# Fitting a Helical Minibinder to an Actinomycete DNA-Binding Protein

The starting design is a 73-residue minibinder that lays two helices against a DNA-binding protein from Actinomycetes.

Target: MSTSRTLDTNRVSKREFVQRFARRGGISVGAAQTAYNAMIDELVDLVSRGNTVTLTNFGKFYPQTHKGHRVQFSKDEGSGEVDDYTVLKFSATREVNKRVKVND

Starting design: DNNGLSPSDRAILRSRRELLAQLERIASNLRAELARLRASGASEREIREVESLLFMTELFIFIVEEIIRRMES

Backbone model:
């Protein structure tokens, strides 16, 4: 148990994540790091191209296109003209929402 | 700094930060659930299910962080 450097925060570090990935997969940390890097690059590319990425029993990441409008809020001083743009959204499954419900 | 970002780019960045916050809250809730399951002696199957959800959430947190980083660089 040499994970004394692991943070107690709500977040797992990238290094800790890769170590857990290696253990779960029964592979070396080096192999896990290589697979992690490739997976990150591929998922970033897929999402950036506007693909929906669906994860069974978890949810989906999907693009949502916003029509060009003035992005001029009554209190904002910024320029108001915006071309169409696409944002990334996430929708969890009902099953995930039930599990993340923390009722003490 | 954001002096080079268009209005649409600023809106996209805000939306990505909001998505990151959403995922971080999900991860926090899953960690709390996992801790409770382990403390109560829950089945290995229940624990694995929550661990898998947390693993996926953490992965996508890293993805959204990378997307934000590429936009700011």
């Amino acid at each position: 148990m040499s994970t004394s450097r692991t943070l107690d925060t709500n977040r797992v570090s990238k290094r800790e994540f890769v170590q857990r990935f290696a253990r779960r997969g029964g592979i070396s940390v080096g192999a896990a790091q290589t697979a992690y890097n490739a997976m990150i690059d591929e998922l970033v590319d897929l999402v950036s191209r506007g693909n929906t990425v669906t994860l069974t029993n978890f949810g989906k990441f999907y693009p949502q296109t916003h029509k060009g409008h003035r992005v001029q809020f009554s209190k904002d001083e910024g320029s108001g003209e915006v071309d169409d743009y696409t944002v990334l959204k996430f929708s969890a499954t009902r099953e995930v929402n039930k599990r993340v419900k923390v009722n003490d | 700094d954001n002096n080079g970002l268009s209005p649409s780019d600023r809106a996209i960045l805000r939306s990505r930060r909001e998505l990151l916050a959403q995922l971080e809250r999900i991860a926090s809730n899953l960690r709390a659930e996992l801790a409770r399951l382990r403390a109560s002696g829950a089945s290995e199957r229940e624990i694995r299910e929550v661990e898998s959800l947390l693993f996926m959430t953490e992965l996508f947190i890293f993805i959204v962080e990378e997307i934000i980083r590429r936009m700011e660089s």

Helix 1 runs along the target strand bearing Y85 and F90. Helix 2 covers a hydrophobic surface that includes target F17, F58 and F61, with salt bridges around its rim. All structures and binding outcomes here are computed, not measured.

Substitutions are always in the binder. Each design is built from and compared with the baseline, the best design so far, and its substitutions carry forward only where stated.

## The aromatic surface and its rim

Binder N29 touches target V100, and binder F55 meets target F17 and F21. How would N29->W + F55->V change predicted engagement?

Result: Modelled engagement weakens. Tryptophan adds target K101, but valine loses target F21, and binder E58 loses its salt bridge. Valine may be too short here.

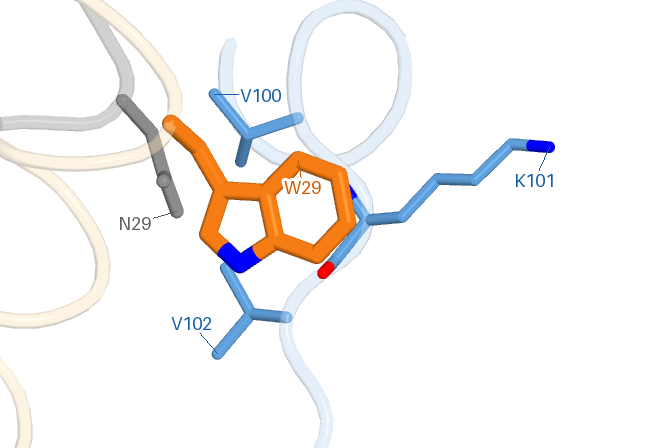
N29->W beside target V100 and K101, with the old side chain gray, the new one orange and target residues blue. Throughout, dashed lines are the polar contacts of just the one model drawn; the text goes by what most predictions agree on, which may be fewer bonds.

Binder I12, I26 and F55 rest on target Y85, F90 and the F17/F21 pair, respectively. True or false: I12->V + I26->P + F55->M weakens predicted binding.

Result: True, it is predicted to be far weaker, with no reliable placement. Proline lacks a backbone amide hydrogen and may disrupt helix 1.

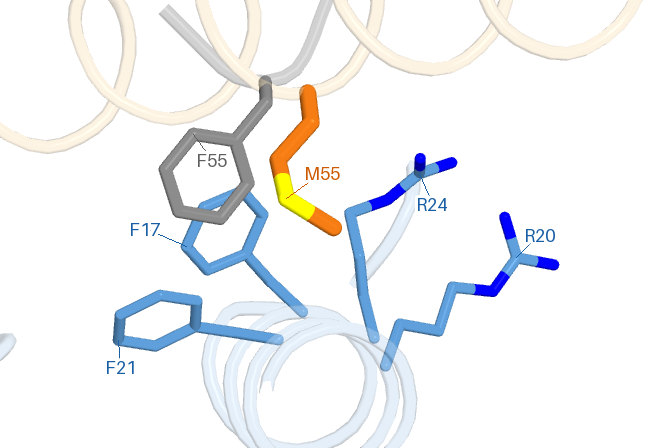
F55->M near target F17, R20, F21 and R24.

Binder L23 contacts target F61 and F90, while binder R69 has no steady partner. Is L23->F + R69->P expected to hold the target more firmly?

Result: No, about as firmly in the model. Phenylalanine keeps the same partners. Proline makes no lasting contact, and may be tolerated because the helix is nearly at its end.

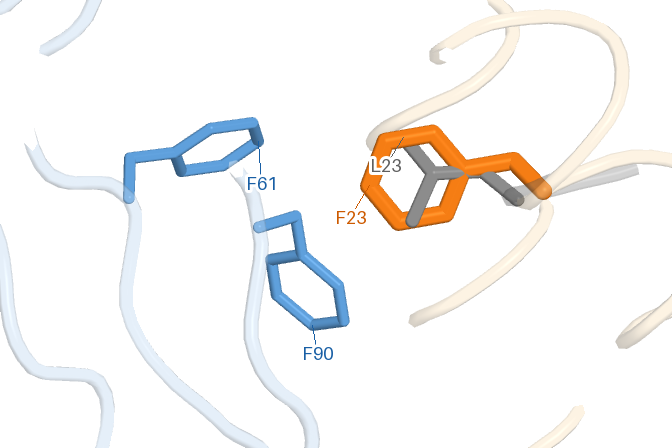
L23->F beside target F61 and F90.

Binder S8 touches target Y85, binder F60 meets target L55 and F61, and binder E66 meets target V44. How would S8->I + F60->M + E66->Y change modelled engagement?

Result: Predicted engagement falls sharply, and the arrangement becomes uncertain. Removing the ring at binder position 60 from a hydrophobic patch is one possible cause.

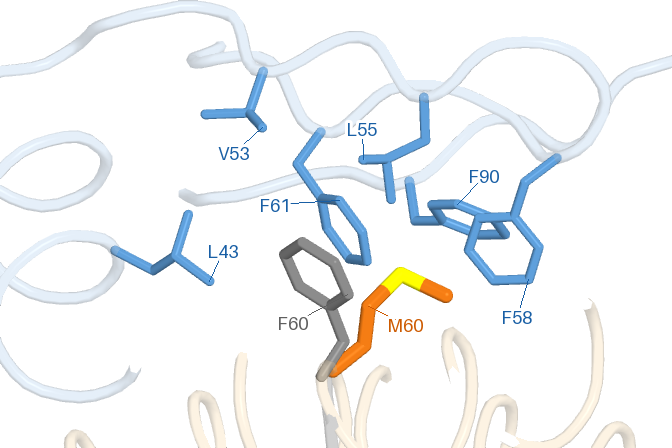
F60->M overlaid on the earlier pose, near target L55, F58 and F61.

Binder E58 touches target V12 and F17 and pairs with target R20; binder I63 and E66 meet target L43 and V44. True or false: E58->I + I63->Y + E66->I weakens computed binding.

Result: True, predicted binding is much weaker, without a dependable pose. Isoleucine cannot form a salt bridge, and tyrosine may crowd the target helix.

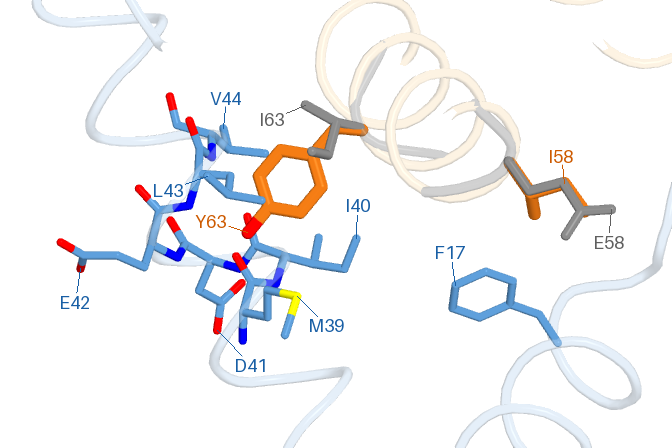
E58->I + I63->Y overlaid on the earlier pose, near target F17, I40 and L43.

Binder I12 and L53 lie against target Y85 and V96, while binder E51 grazes target R24. Does I12->V + E51->V + L53->P give a firmer predicted hold?

Result: No, the modelled hold is far looser and its geometry unclear. Proline probably distorts helix 2 at the interface.

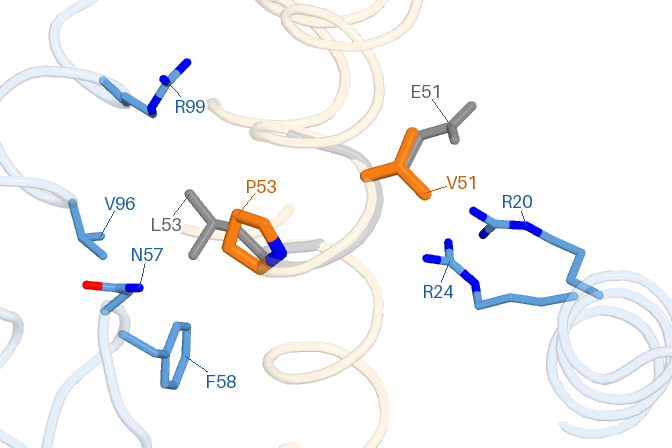
L53->P + E51->V overlaid on the earlier pose, near target R24 and V96.

## The target's strands and flanking helices

Binder L19 nestles against target F61, L88 and F90. Binder R31 touches target N10 and R11, hydrogen-bonding to the former's backbone. How would L19->F + R31->S change predicted engagement?

Result: Computed engagement weakens greatly, and no convincing complex emerges. The ring may fit poorly, or serine may be too short to keep the hydrogen bond.

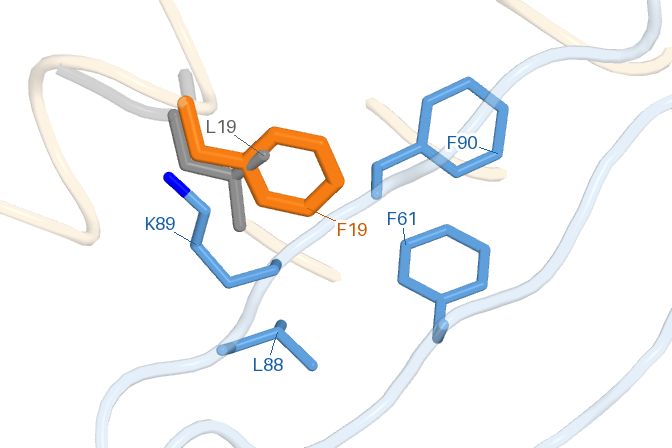
L19->F beside target F61, L88 and F90.

Binder A11 touches target Y85, binder L23 meets target F61 and F90, and binder L53 meets target V96. True or false: A11->P + L23->F + L53->F weakens predicted binding.

Result: False, predicted binding strengthens, and this becomes the baseline. Binder P11 and F23 keep those partners, while binder F53 spans target E95, V96 and R99. That broader packing plausibly helps, though it is not tested alone.

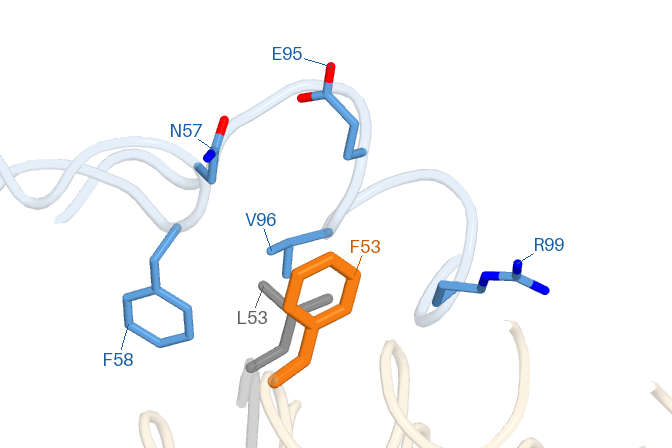
L53->F beside target E95, V96 and R99.

Binder E49 pairs with target R99, binder L59 contacts target F17, Y36 and M39, and binder E66 now touches target I40. Is E49->T + L59->T + E66->R expected to grip more firmly?

Result: No, far less firmly in the prediction. The salt bridge disappears, binder T59 retains only target F17, and binder R66 approaches target K14. Lost attraction and added repulsion may both contribute.

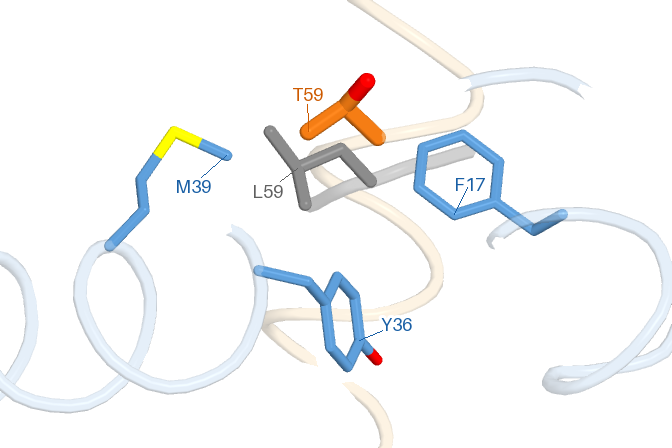
L59->T near target F17, Y36 and M39.

Binder F53 covers target E95, V96 and R99, and binder F55 covers target F17 and F21. Binder R70 pairs with target D41 and touches target V44. How would F53->Y + F55->H + R70->K change modelled engagement?

Result: Predicted engagement weakens. Tyrosine loses target E95, histidine only brushes target R20, and lysine finds no steady partner. Poorer packing and the loss of salt bridges to target D41 and R20 are likely reasons.

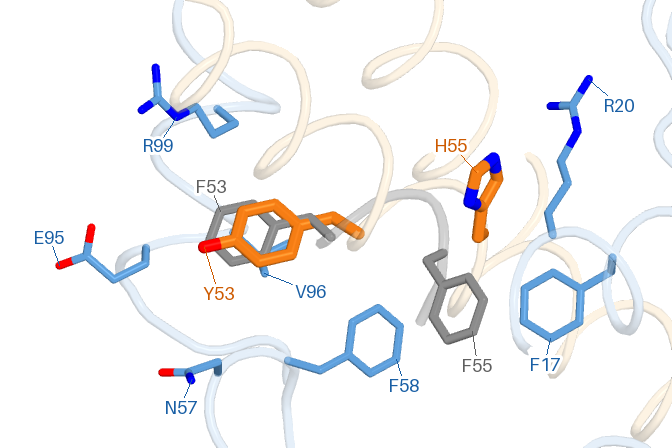
F53->Y + F55->H near target F17, R20, V96 and R99.

## The central hydrophobic face

Binder E58 pairs with target R20, binder F62 contacts target S13, K14, F17 and Y36, and binder E66 touches target I40. True or false: E58->V + F62->Y + E66->K weakens computed binding.

Result: True, it is predicted to be far weaker, and the binder cannot be placed with confidence. Removing acids and adding lysine may suit this basic part of the target poorly.

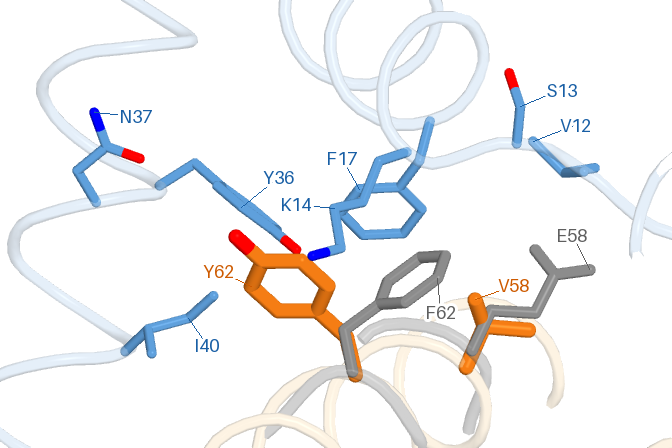
F62->Y + E58->V overlaid on the earlier pose, near target K14, F17 and Y36.

Binder S52 now lacks a steady partner, while binder F60 sits among target L43, L55, F58 and F61. Does S52->W + F60->Y make the predicted hold firmer?

Result: No, the computed hold is much looser, with no trustworthy pose. Burying a hydroxyl among nonpolar groups may be costly, though tryptophan's bulk could also interfere.

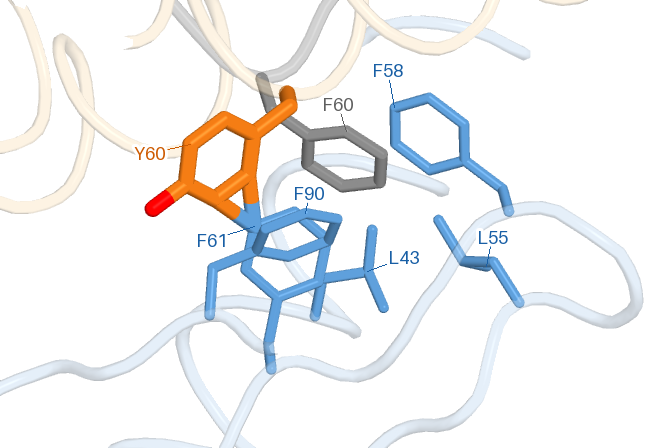
F60->Y among target L43, L55, F58 and F61.

Binder F23 meets target F61 and F90, and binder F53 meets target E95, V96 and R99. How would F23->L + F53->L change predicted engagement?

Result: Modelled engagement weakens. Binder L23 keeps both partners, but binder L53 reaches only target V96. This reversal suggests that one or both rings contribute to the earlier gain.

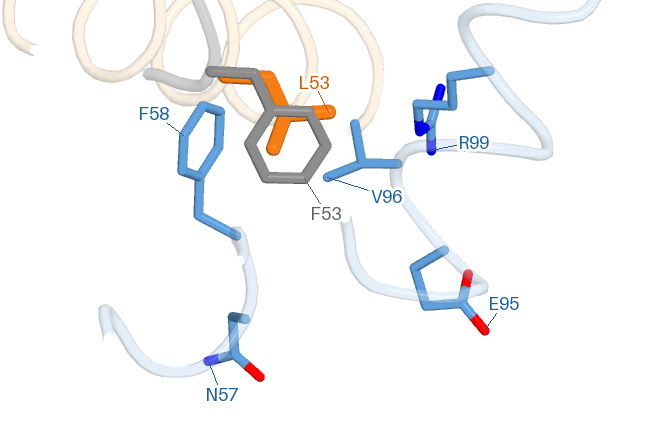
F53->L beside target E95, V96 and R99.

Binder F23 contacts target F61 and F90, binder E51 skims target R24, and binder M56 touches target F58. True or false: F23->L + E51->Q + M56->L weakens predicted binding.

Result: True, it weakens in the model. Both leucines keep those partners and glutamine has none. Binder E58 loses its salt bridge, but the local contacts offer little explanation.

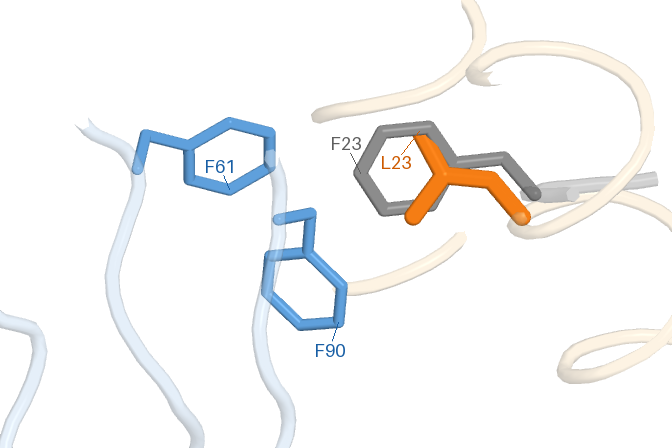
F23->L beside target F61 and F90.

Binder G4, in a loop, has no steady partner. Binder L59 meets target F17, Y36 and M39, and binder F62 meets target S13, K14, F17 and Y36. Is G4->D + L59->G + F62->L expected to bind more firmly?

Result: Yes, the predicted hold is firmer, making this the baseline. Aspartate stays free, glycine scarcely reaches the target, and leucine keeps the ring's partners. Binder F55 gains target R20 and binder F60 gains target M39, so smaller side chains may let helix 2 settle closer.

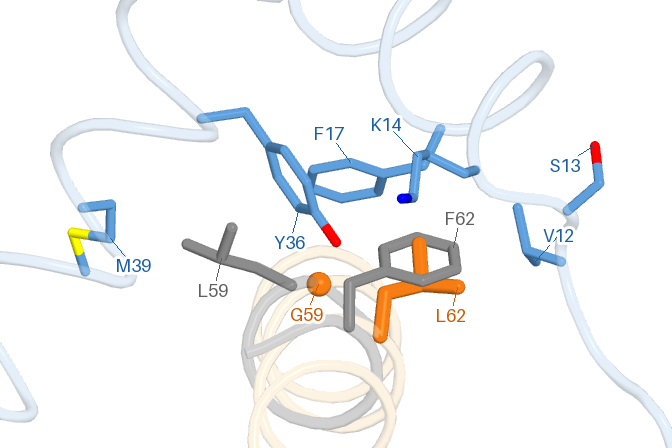
F62->L + L59->G near target K14, F17, Y36 and M39.

Binder F55 now covers target F17, R20, F21 and R24, while binder R69 lies near the like charge of target K14. How would F55->L + R69->E change computed engagement?

Result: Predicted engagement drops steeply. Leucine retains only target F17 and R24, glutamate finds no partner, and some helix 1 contacts vanish. Losing the ring probably outweighs any relief from repulsion.

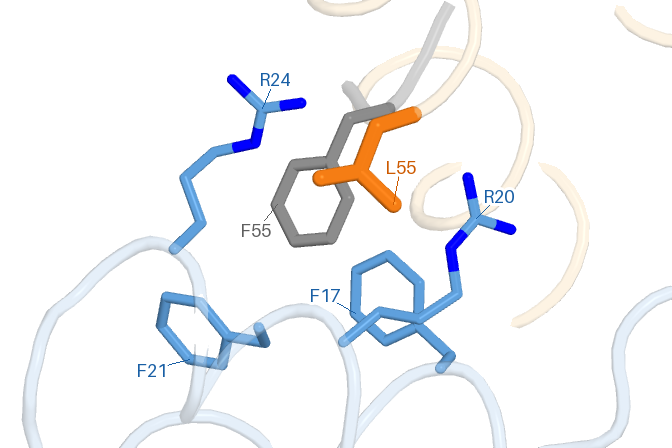
F55->L beside target F17, R20, F21 and R24.

## The surfaces around target Y36, R99 and Y85

Binder P11 rests on target Y85, and binder I63 now rests on target Y36 and I40. True or false: P11->H + I63->A weakens predicted binding.

Result: False, modelled binding strengthens, and this becomes the baseline. Histidine keeps target Y85 and alanine keeps target I40. The backbones of binder G59 and A63 now hydrogen-bond to target Y36, perhaps because alanine leaves room for it. Replacing a helical proline may also help.

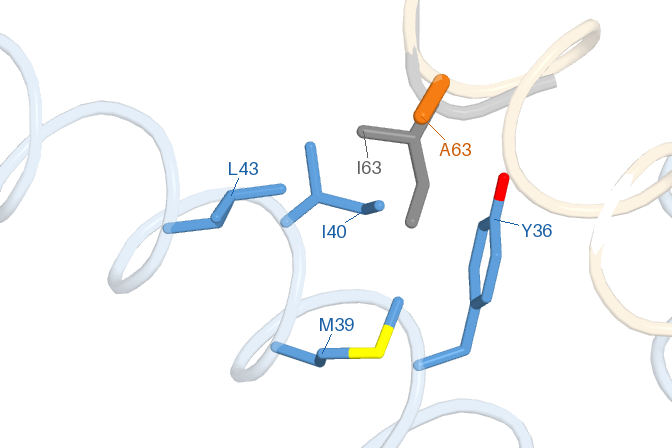
I63->A near target Y36, M39, I40 and L43.

Binder A32 has no regular contact, and binder E49 pairs with target R99. Does A32->R + E49->R give a firmer predicted hold?

Result: No, the computed hold is about the same. Binder R32 stays free, while binder R49 pairs with target E95 but sits near target R99. Attraction and repulsion may roughly cancel.

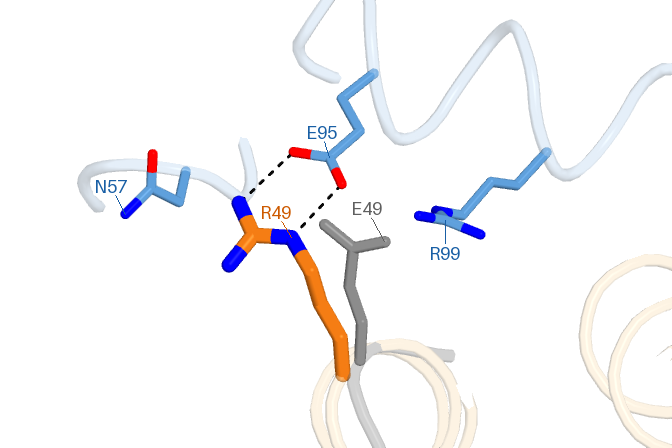
E49->R near target N57, E95 and R99.

Binder S8 touches target Y85 and hydrogen-bonds to the backbone of target D83; binder L19 meets target L88 and F90. How would S8->K + L19->F change modelled engagement?

Result: Predicted engagement weakens greatly, although phenylalanine adds target F61 and K89. Lysine loses the hydrogen bond, and binder R70 loses its salt bridge. Both designs with F19 fare badly, suggesting that the ring may shift the binder unfavorably.

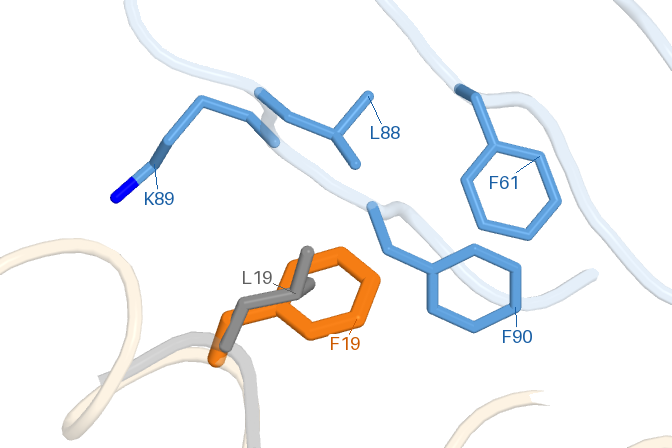
L19->F beside target F61, L88, K89 and F90.

## The whole interface

The best design carries G4->D + A11->H + L23->F + L53->F + L59->G + F62->L + I63->A and is predicted to bind far better than the start.

Final design: DNNDLSPSDRHILRSRRELLAQFERIASNLRAELARLRASGASEREIREVESFLFMTEGFILAVEEIIRRMES

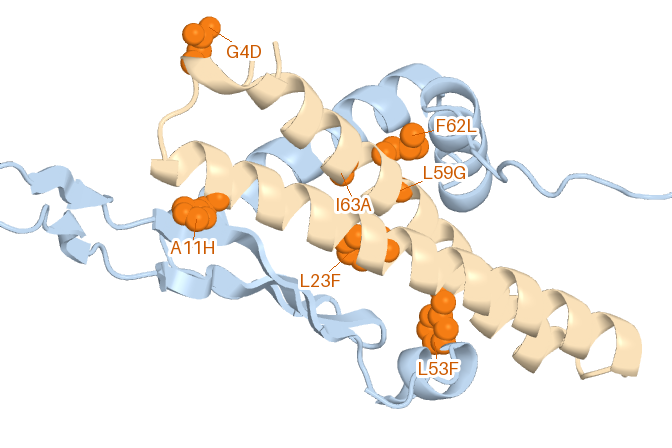
The final complex, with the target pale blue, the binder pale orange and side chains that differ from the start as orange spheres.

Because substitutions come in groups, preferences at single positions are inferences. The predictions favor phenylalanine at binder positions 23 and 60 against target F58 and F61, at 53 against target V96 and R99, and at 55 against target F17 and F21. They favor leucine at binder positions 19 and 62, and small residues at 59 and 63 that let target Y36 reach the backbone.

Around this core, the favored design keeps hydrogen bonds from binder S8 and R31 to the target backbone. Binder E58, E65 and R70 pair with target R20, R11 and D41, respectively, and binder glutamates surround target R99.

The predictions argue against proline at binder positions 26 and 53, extra bulk at 19 or 63, replacing binder F55, E58 or F60, and adding positive charge near target K14.